The starting design is a 67-residue minibinder, with two helices joined by a loop, set against a DNA-binding domain protein from an unclassified member of the Ackermannviridae.

Target: MDMRGRSSRKVCGIGVNDVEHATYSKSFGVWSSMLTRCTSPKRYPSYVGVTVCDEWLTFSVFERWFDDNYIEGMSLDKDLMNVGSKQYSPRNCNFVPPSLNTLFHNHTPKNDGIPRGVIQSSKNSYSAYISKRGKNTHLGSFGCAEDAAVAVIEARRVYINEELKRCEGLGVNQKLIEVLRVRNNNV

Starting binder: QSEAERIERRIEEIEAYIDFLESRREKMQDERDNGYSYRDGDYIHNQIERLDRKLDAAYDELEELKQ

Backbone model:
């Protein structure tokens, strides 16, 4: 049905903008992007089943949380605090550096092939690498892929701990930092 | 067949169109987020909404063609 969406219509069909000139703010951009991800299942299939808490369907409520929690240069994350979470909410969401989310999201378990971060450099030699802030670092050469993979895992644990210390200094939520430290130590 | 070839060509066209729209959307969002444009915030938001509607429609067609 043709709605009157040409004026005062809801954002993504569900969001109420109750703030004058909201579209001038970064918080509105973050809010509207969140709603887009949750309402476009074919475009964002990994967001199928992801919801936004009822209170955040009103922009002024989200804006207040944003103003209390936003850290310049950081991205909204709903997944790190509570594993398996499917809801954007104050309980689940934090601002974190994009690199931190990538570190926890891209941890791939070993498959039947050569583990991630390991390259066979010769018949009897495997090289281990880890990426730190976009720069590949050689960790050493090993006689089998499994030993190289262990080196990658350990270097990754150390690097994540270093990144958590940096996040702590930047003001990332301390409760989140402690949750992630425990998770990193349980690898 | 001719129908299968037509479908494959259309999929490629839609995928290229999606890449174009995502690139334009990223540019608009970057201009807003970095403050390089003091254009009316409503203008930028409206452009992003238009791009999102086009992207949604493109993904709808793409999924229909891929079944």
């Amino acid at each position: 049905m043709d709605m009157r969406g040409r004026s005062s219509r809801k954002v993504c069909g569900i969001g109420v903008n109750d703030v004058e000139h909201a579209t001038y703010s970064k918080s509105f951009g973050v809010w509207s992007s969140m709603l887009t991800r949750c309402t476009s299942p074919k475009r964002y299939p990994s967001y199928v089943g992801v919801t936004v808490c009822d209170e955040w369907l009103t922009f002024s409520v989200f804006e207040r949380w944003f103003d209390d929690n936003y850290i310049e240069g950081m991205s909204l994350d709903k997944d790190l605090m509570n594993v398996g979470s499917k809801q954007y909410s104050p309980r689940n969401c934090n601002f974190v550096p994009p690199s931190l989310n990538t570190l926890f999201h891209n941890h791939t378990p070993k498959n039947d092939g050569i583990p991630r971060g390991v390259i066979q450099s010769s018949k009897n030699s495997y090289s281990a690498y880890i990426s730190k802030r976009g720069k590949n670092t050689h960790l050493g050469s090993f006689g089998c892929a499994e030993d190289a993979a262990v080196a990658v895992i350990e270097a990754r644990r150390v690097y994540i701990n270093e990144e958590l210390k940096r996040c702590e200094g930047l003001g990332v939520n301390q409760k989140l930092i402690e949750v992630l430290r425990v998770r990193n130590n349980n690898v | 067949q001719s129908e299968a070839e037509r479908i494959e060509r259309r999929i490629e066209e839609i995928e290229a169109y999606i890449d174009f729209l995502e690139s334009r959307r990223e540019k608009m969002q970057d201009e807003r987020d970095n403050g390089y444009s003091y254009r009316d915030g409503d203008y930028i938001h409206n452009q992003i909404e238009r791009l999102d509607r086009k992207l949604d429609a493109a993904y709808d067609e793409l999924e229909e063609l891929k079944q």

The second helix makes most of the contacts. Near the loop, binder Asp40 and Asp42 hydrogen-bond to target Tyr24 and Thr23, respectively, and binder His45 rests on target Thr23 and Phe28. Farther along, binder Leu55, Tyr59 and several acidic residues gather around target Ser40, Lys42 and Arg43, with Glu22 reaching Arg43 from the first helix. All structures and binding outcomes here are predictions from modeled complexes, not measurements.

## Trial 1

The binder receives arginine in place of Glu3, alanine in place of Gly41, phenylalanine in place of His45 and serine in place of Glu63. Predicted affinity improves, making this the current lead.

Ala41 settles against target Thr23 and Tyr24, which glycine only grazes. Phe45 keeps histidine's contacts and also reaches target Val11. Ser63 adds a hydrogen bond to target Lys42, although binder Asp60 loses its salt bridge there, and Arg3 makes no lasting contact. Fuller nonpolar packing plausibly helps, but no replacement is tested alone.

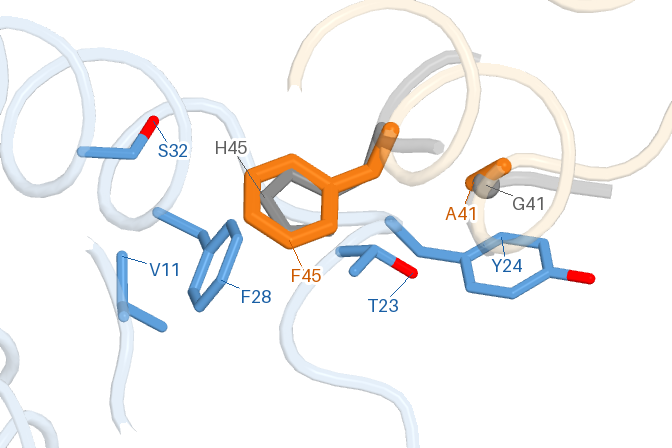
Phenylalanine in place of His45 and alanine in place of Gly41 near target Val11, Thr23, Tyr24 and Phe28, with old side chains gray, new ones orange and target residues blue. In every panel, a dashed line is a polar contact in that particular model; the description keeps to bonds found in a majority of the models.

## Trial 2

Tyrosine in place of Arg25, histidine in place of Arg32, and leucine in place of both Asp40 and Ala41 are a predicted setback for binding.

Tyr25 meets target Thr23, His32 meets target Tyr24, Leu41 touches both, and Leu40 finds no partner. However, the binder shifts, separating its Phe45 from target Val11 and its Glu22 from target Arg43. The added bulk may displace established contacts.

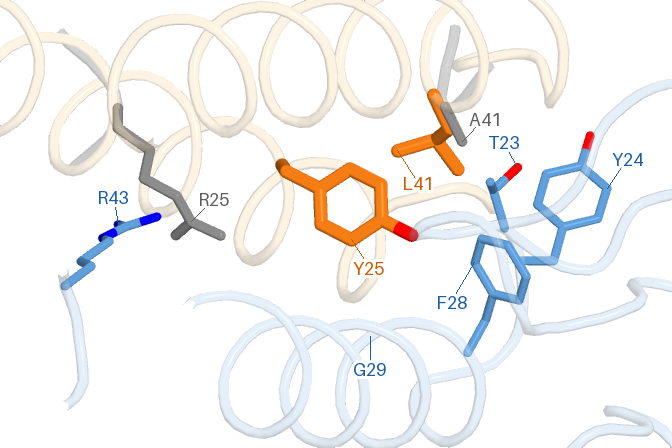
Leucine in place of Ala41 and tyrosine in place of Arg25, with target Thr23, Tyr24, Phe28 and Arg43.

## Trial 3

With aspartate in place of Glu22, alanine in place of Arg32, glutamine in place of Asn46 and asparagine in place of Glu49, the result is much poorer predicted binding.

No reliable placement emerges. In the current lead, Glu22 and Glu49 form salt bridges with target Arg43 and Arg9, respectively. Shortening one and neutralizing the other could weaken both.

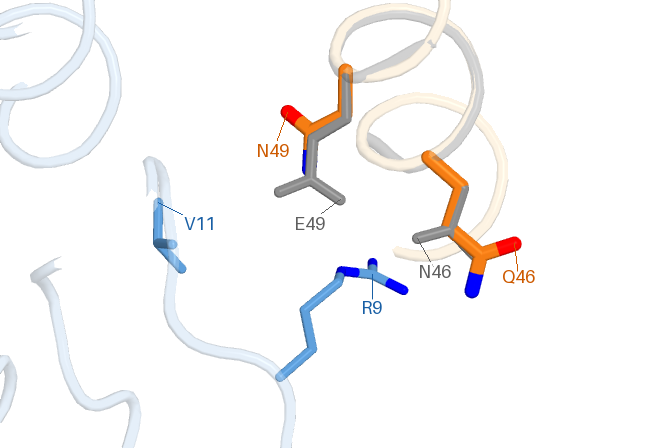
Asparagine in place of Glu49 and glutamine in place of Asn46, overlaid on the earlier pose beside target Arg9 and Val11.

## Trial 4

This variant carries tyrosine in place of both Asp40 and Asp42, glutamate in place of Asn46 and tryptophan in place of Glu49. Computed affinity falls far below the current lead's.

Its position on the target is uncertain. Large rings supplant the acidic groups that hydrogen-bond to target Thr23 and pair with target Arg9, so lost polar contacts and crowding are both possible causes.

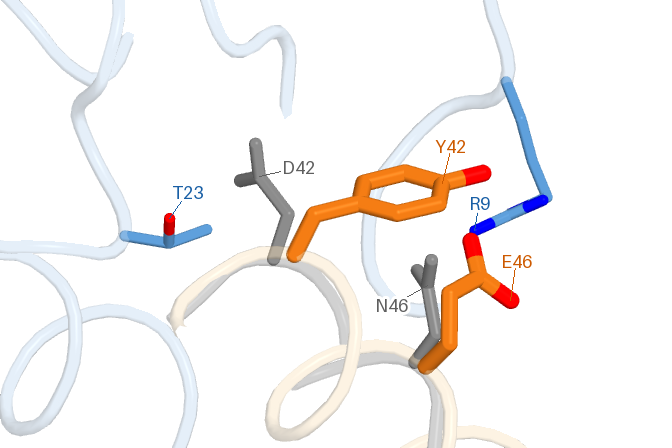
Tyrosine in place of Asp42 and glutamate in place of Asn46, overlaid on the earlier pose with target Arg9 and Thr23.

## Trial 5

Methionine in place of Phe45 and aspartate in place of Asn46 make the binder less adherent in the model.

Met45 still touches target Thr23 and Phe28 but misses Val11, suggesting that a flexible chain covers this patch less well than a flat ring. Position 46 has no steady partner before or after, and new contacts between binder Tyr38 and target Tyr24 do not compensate.

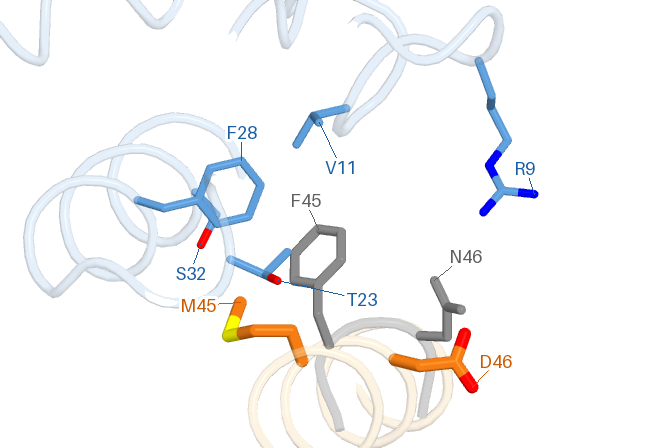
Methionine in place of Phe45 and aspartate in place of Asn46, with target Arg9, Val11, Thr23 and Phe28.

## Trial 6

Next come methionine in place of Tyr36, isoleucine in place of Ala41 and leucine in place of Asp60. Predicted affinity worsens sharply.

The model cannot place this variant with confidence. Tyr36 and Asp60 have little or no target contact in the current lead, so suspicion falls on branched isoleucine, which may fit poorly where alanine meets target Thr23 and Tyr24.

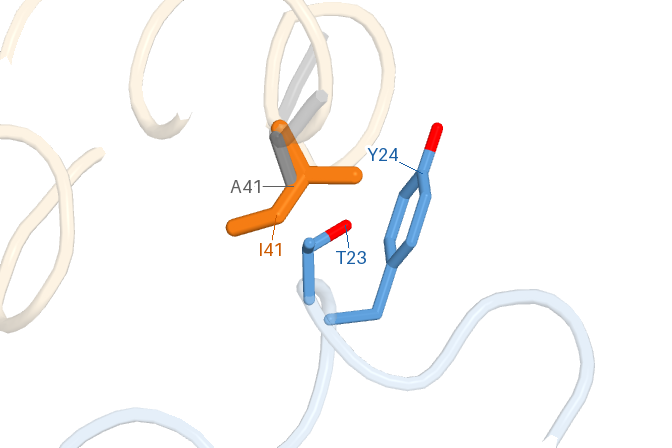
Isoleucine in place of Ala41, overlaid on the earlier pose against target Thr23 and Tyr24.

## Trial 7

Leucine in place of both Tyr36 and Phe45, with asparagine in place of Ala41, is a large predicted setback.

Again no dependable pose appears. Asparagine brings a polar amide to alanine's packing site, while leucine offers less surface than phenylalanine to target Val11, Thr23 and Phe28. Either could loosen this end of the interface.

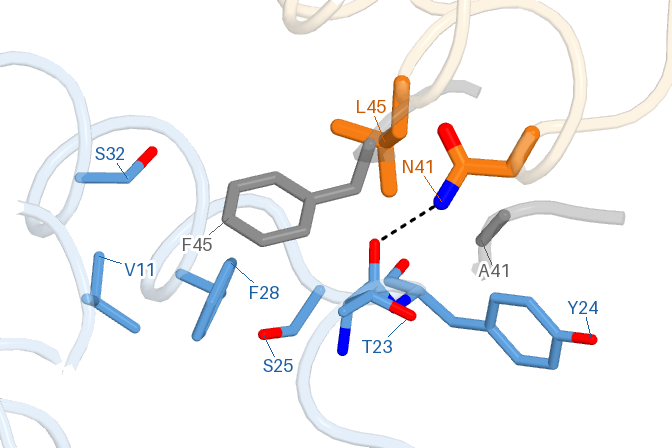
Leucine in place of Phe45 and asparagine in place of Ala41, with target Val11, Thr23, Tyr24 and Phe28.

## Trial 8

For serine in place of Ala41, histidine in place of Asp42, glycine in place of Asp52 and tyrosine in place of Asp60, the computed outcome is far poorer binding.

The binding arrangement is unresolved. The replacements remove the side chains that hydrogen-bond to target Thr23 (Asp42) and pair with target Arg43 (Asp52), and glycine may also destabilize the helix.

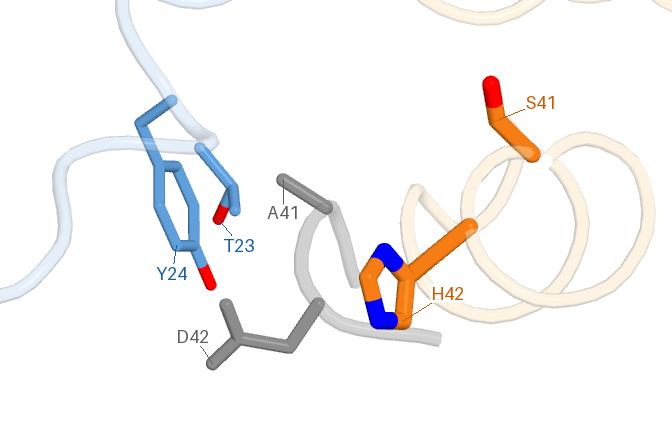
Histidine in place of Asp42 and serine in place of Ala41, overlaid on the earlier pose with target Thr23 and Tyr24.

## Trial 9

This variant has asparagine in place of Ala41, tryptophan in place of both Phe45 and Leu55, and threonine in place of Asp56. Expected affinity drops steeply from the current lead's.

The binder lands elsewhere. Trp45 meets target Arg116, Trp55 meets target Asn136 and His138, Thr56 meets target Ile119, and Asn41 has no partner. The tryptophans may be too bulky for the original site, and Asp56's hydrogen bond to target Ser40 is gone.

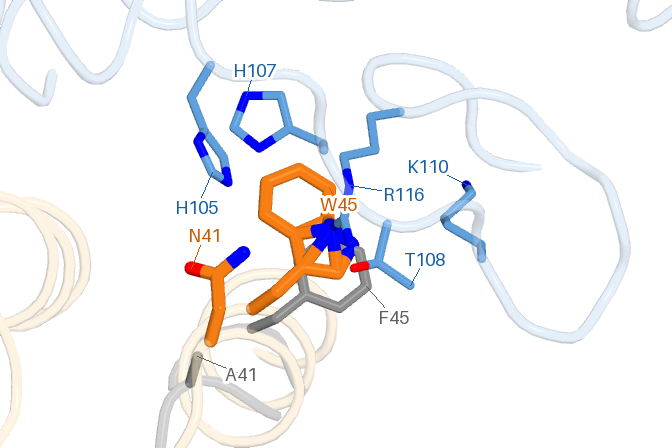
Tryptophan in place of Phe45 and asparagine in place of Ala41 near target His105, His107 and Arg116, with the old binder overlaid on the new pose.

## Trial 10

Lysine in place of Glu22, glutamate in place of Arg25, arginine in place of Glu49 and isoleucine in place of Tyr59 weaken the modeled hold on the target.

The charge reversals at 22 and 49 end the salt bridges to target Arg43 and Arg9, and positive side chains probably suit this basic surface poorly. In the shifted pose, Arg49 rests on target Cys12 and Glu25 has no partner. Ile59 preserves tyrosine's packing on target Lys42 and Arg43.

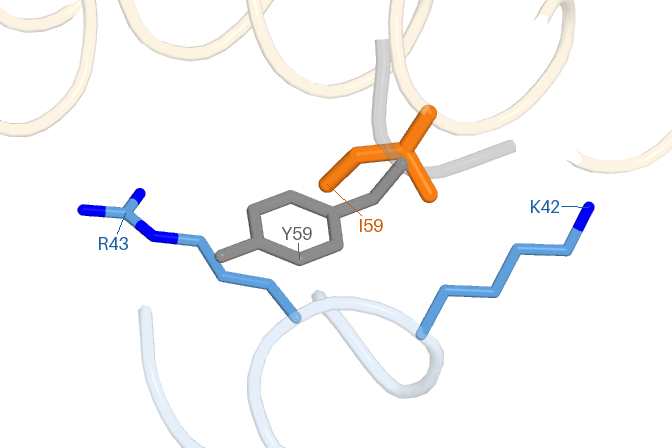
Isoleucine in place of Tyr59, with target Lys42 and Arg43.

## Trial 11

The binder takes threonine in place of Glu22, glutamate in place of Asp56 and glycine in place of Asp60. Predicted affinity is much worse.

No trustworthy pose results. Threonine cannot reproduce the salt bridge to target Arg43, the longer glutamate may overshoot the hydrogen bond to target Ser40, and glycine is a poor helix former.

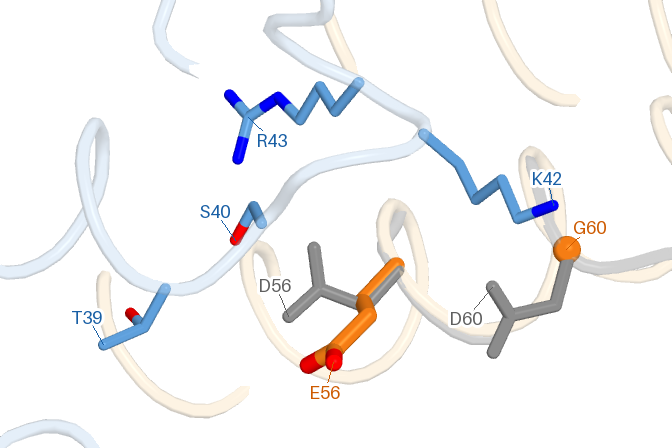
Glutamate in place of Asp56 and glycine in place of Asp60, overlaid on the earlier pose near target Ser40, Lys42 and Arg43.

## Trial 12

Arginine in place of Tyr17, glutamine in place of Met28 and asparagine in place of Asp52 are a predicted improvement, and this variant becomes the current lead.

Only position 52 touches the target, exchanging a salt bridge with Arg43 for a hydrogen bond. The pose shifts, and binder loop residues Arg32 and Tyr36 form hydrogen bonds with target Tyr24. Closer loop contact may outweigh the salt bridges that binder Glu22 and Glu49 lose. Evidently neither bridge is indispensable.

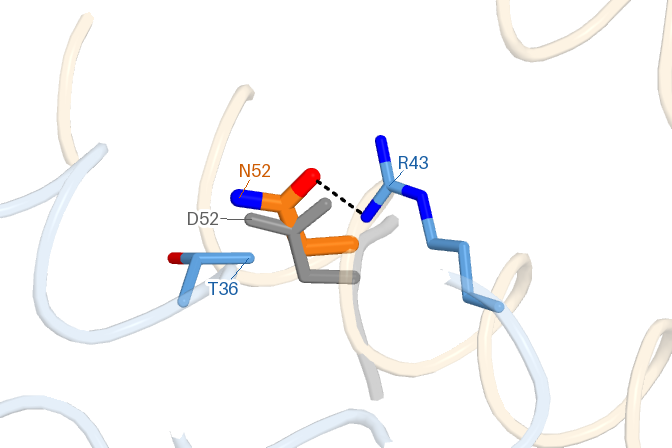
Asparagine in place of Asp52, with target Thr36 and Arg43.

## Trial 13

Alanine in place of Glu26 and arginine in place of Asn46 yield better computed binding, and both are carried into the current lead.

Neither position contacts the target steadily, before or after, but binder Glu49 regains its salt bridge with target Arg9. The effect seems indirect, perhaps because both new residues favor helices.

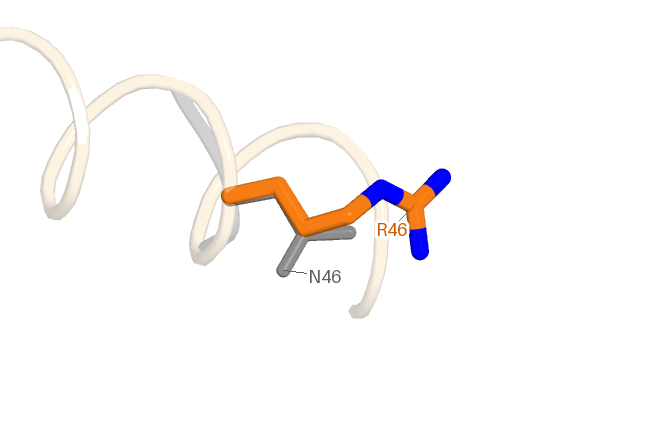
Arginine in place of Asn46, with no target residue near enough to be drawn.

## Trial 14

This variant combines glycine in place of Ala41, histidine in place of Phe45, aspartate in place of Asn52 and aspartate in place of Ser63. Predicted affinity lies far below the current lead's.

Gly41 trades packing for a backbone hydrogen bond to target Thr23, His45 misses target Val11, and binder Tyr36 leaves target Tyr24. Asp52 and Asp63 form salt bridges with target Arg43 and Lys42, while binder Glu49 loses its own. The new charge pairs apparently cannot offset the losses.

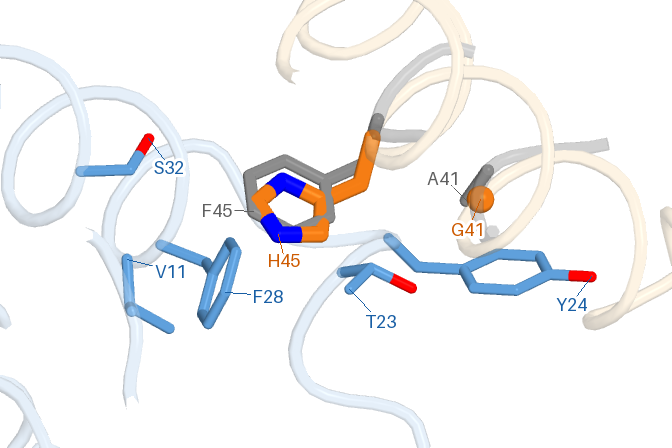
Histidine in place of Phe45 and glycine in place of Ala41, with target Val11, Thr23, Tyr24 and Phe28.

## Trial 15

Lysine in place of Tyr38, glycine in place of Ala41, glutamine in place of Phe45 and aspartate in place of Asn52 leave the binder much less adherent in the model.

Lys38 gives up tyrosine's packing on target His21 and Tyr24, Gly41 keeps only a backbone hydrogen bond, and Gln45 misses target Val11. The binder shifts and its Tyr36 disengages. Binder Asp52 and Glu22 both pair with target Arg43, again suggesting that salt bridges there cannot replace packing around target Tyr24.

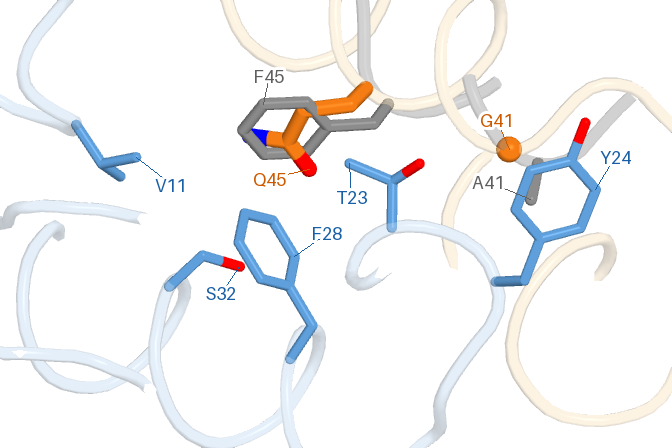
Glutamine in place of Phe45 and glycine in place of Ala41, with target Val11, Thr23, Tyr24 and Phe28.

## Trial 16

The replacements are aspartate in place of Gln29, glutamate in place of Asp30 and glutamate in place of Arg39. Predicted affinity is about the same, and the current lead stays.

Gln29's hydrogen bond to the backbone of target Tyr24 disappears, as does Asp30's salt bridge with target Lys26, and position 39 remains free. Binder Arg25 now bonds to the backbone of target Thr23 and Ser25, which may compensate.

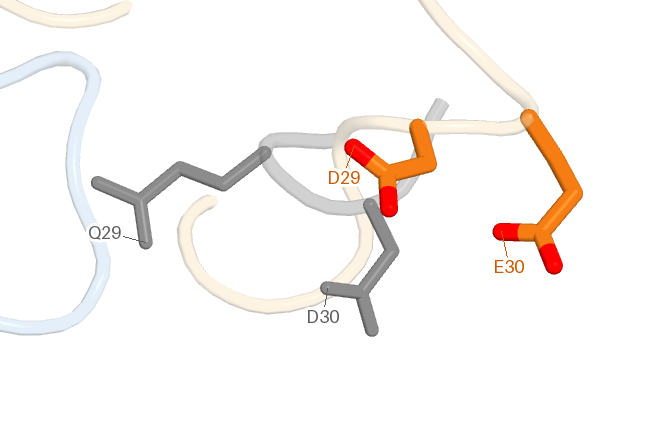
Aspartate in place of Gln29 and glutamate in place of Asp30, with the old binder overlaid on the new pose and no target residue close enough to draw.

## Trial 17

Tyrosine in place of Phe20, aspartate in place of Gln29 and alanine in place of Gly35 are a major predicted setback.

No convincing pose is found. Asp29 is tolerated in trial 16, and neither Phe20 nor Gly35 touches the target steadily, so the contacts do not explain the result. The loop may need glycine's flexibility.

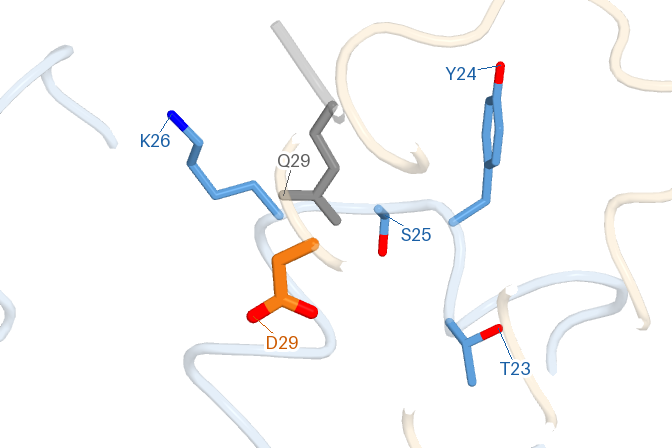
Aspartate in place of Gln29, overlaid on the earlier pose near target Thr23, Tyr24, Ser25 and Lys26.

## The resulting design

The best design comes from trial 13 and carries the replacements of trials 1, 12 and 13. Its interface is modeled with confidence, and its predicted binding is far better than the starting design's.

Final binder: QSRAERIERRIEEIEARIDFLESRRAKQQDERDNGYSYRDADYIFRQIERLNRKLDAAYDELSELKQ

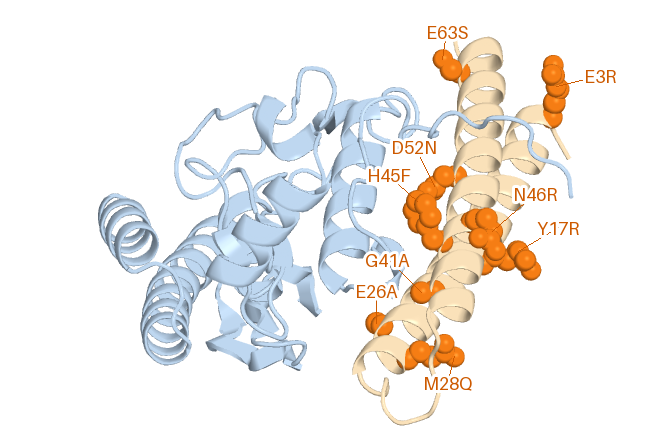
The whole final complex, with the target pale blue, the binder pale orange and side chains that differ from the start as orange spheres.

## What this target wants

The predictions favor close packing on target Val11, Thr23, Tyr24 and Phe28. The binder supplies it with a small nonpolar side chain, alanine, at 41 and a phenylalanine ring at 45, while its Arg32, Tyr36 and Tyr38 gather around target Tyr24. Binder Asp42 adds hydrogen bonding to target Thr23.

Along the rest of the second helix, the predictions favor an acidic residue at 49 for target Arg9, a neutral amide at 52 for target Arg43 and a short aspartate at 56 for target Ser40. Binder Leu55 and Tyr59 pack against target Arg43, and Tyr59, Asp60 and Ser63 attend target Lys42.

The models discourage glycine, bulky or polar residues at 41, departures from phenylalanine at 45, large rings at 42, positive charge at 22 and 49, and salt bridges gained at the cost of packing. Because every trial combines replacements, these preferences are inferred from groups of changes.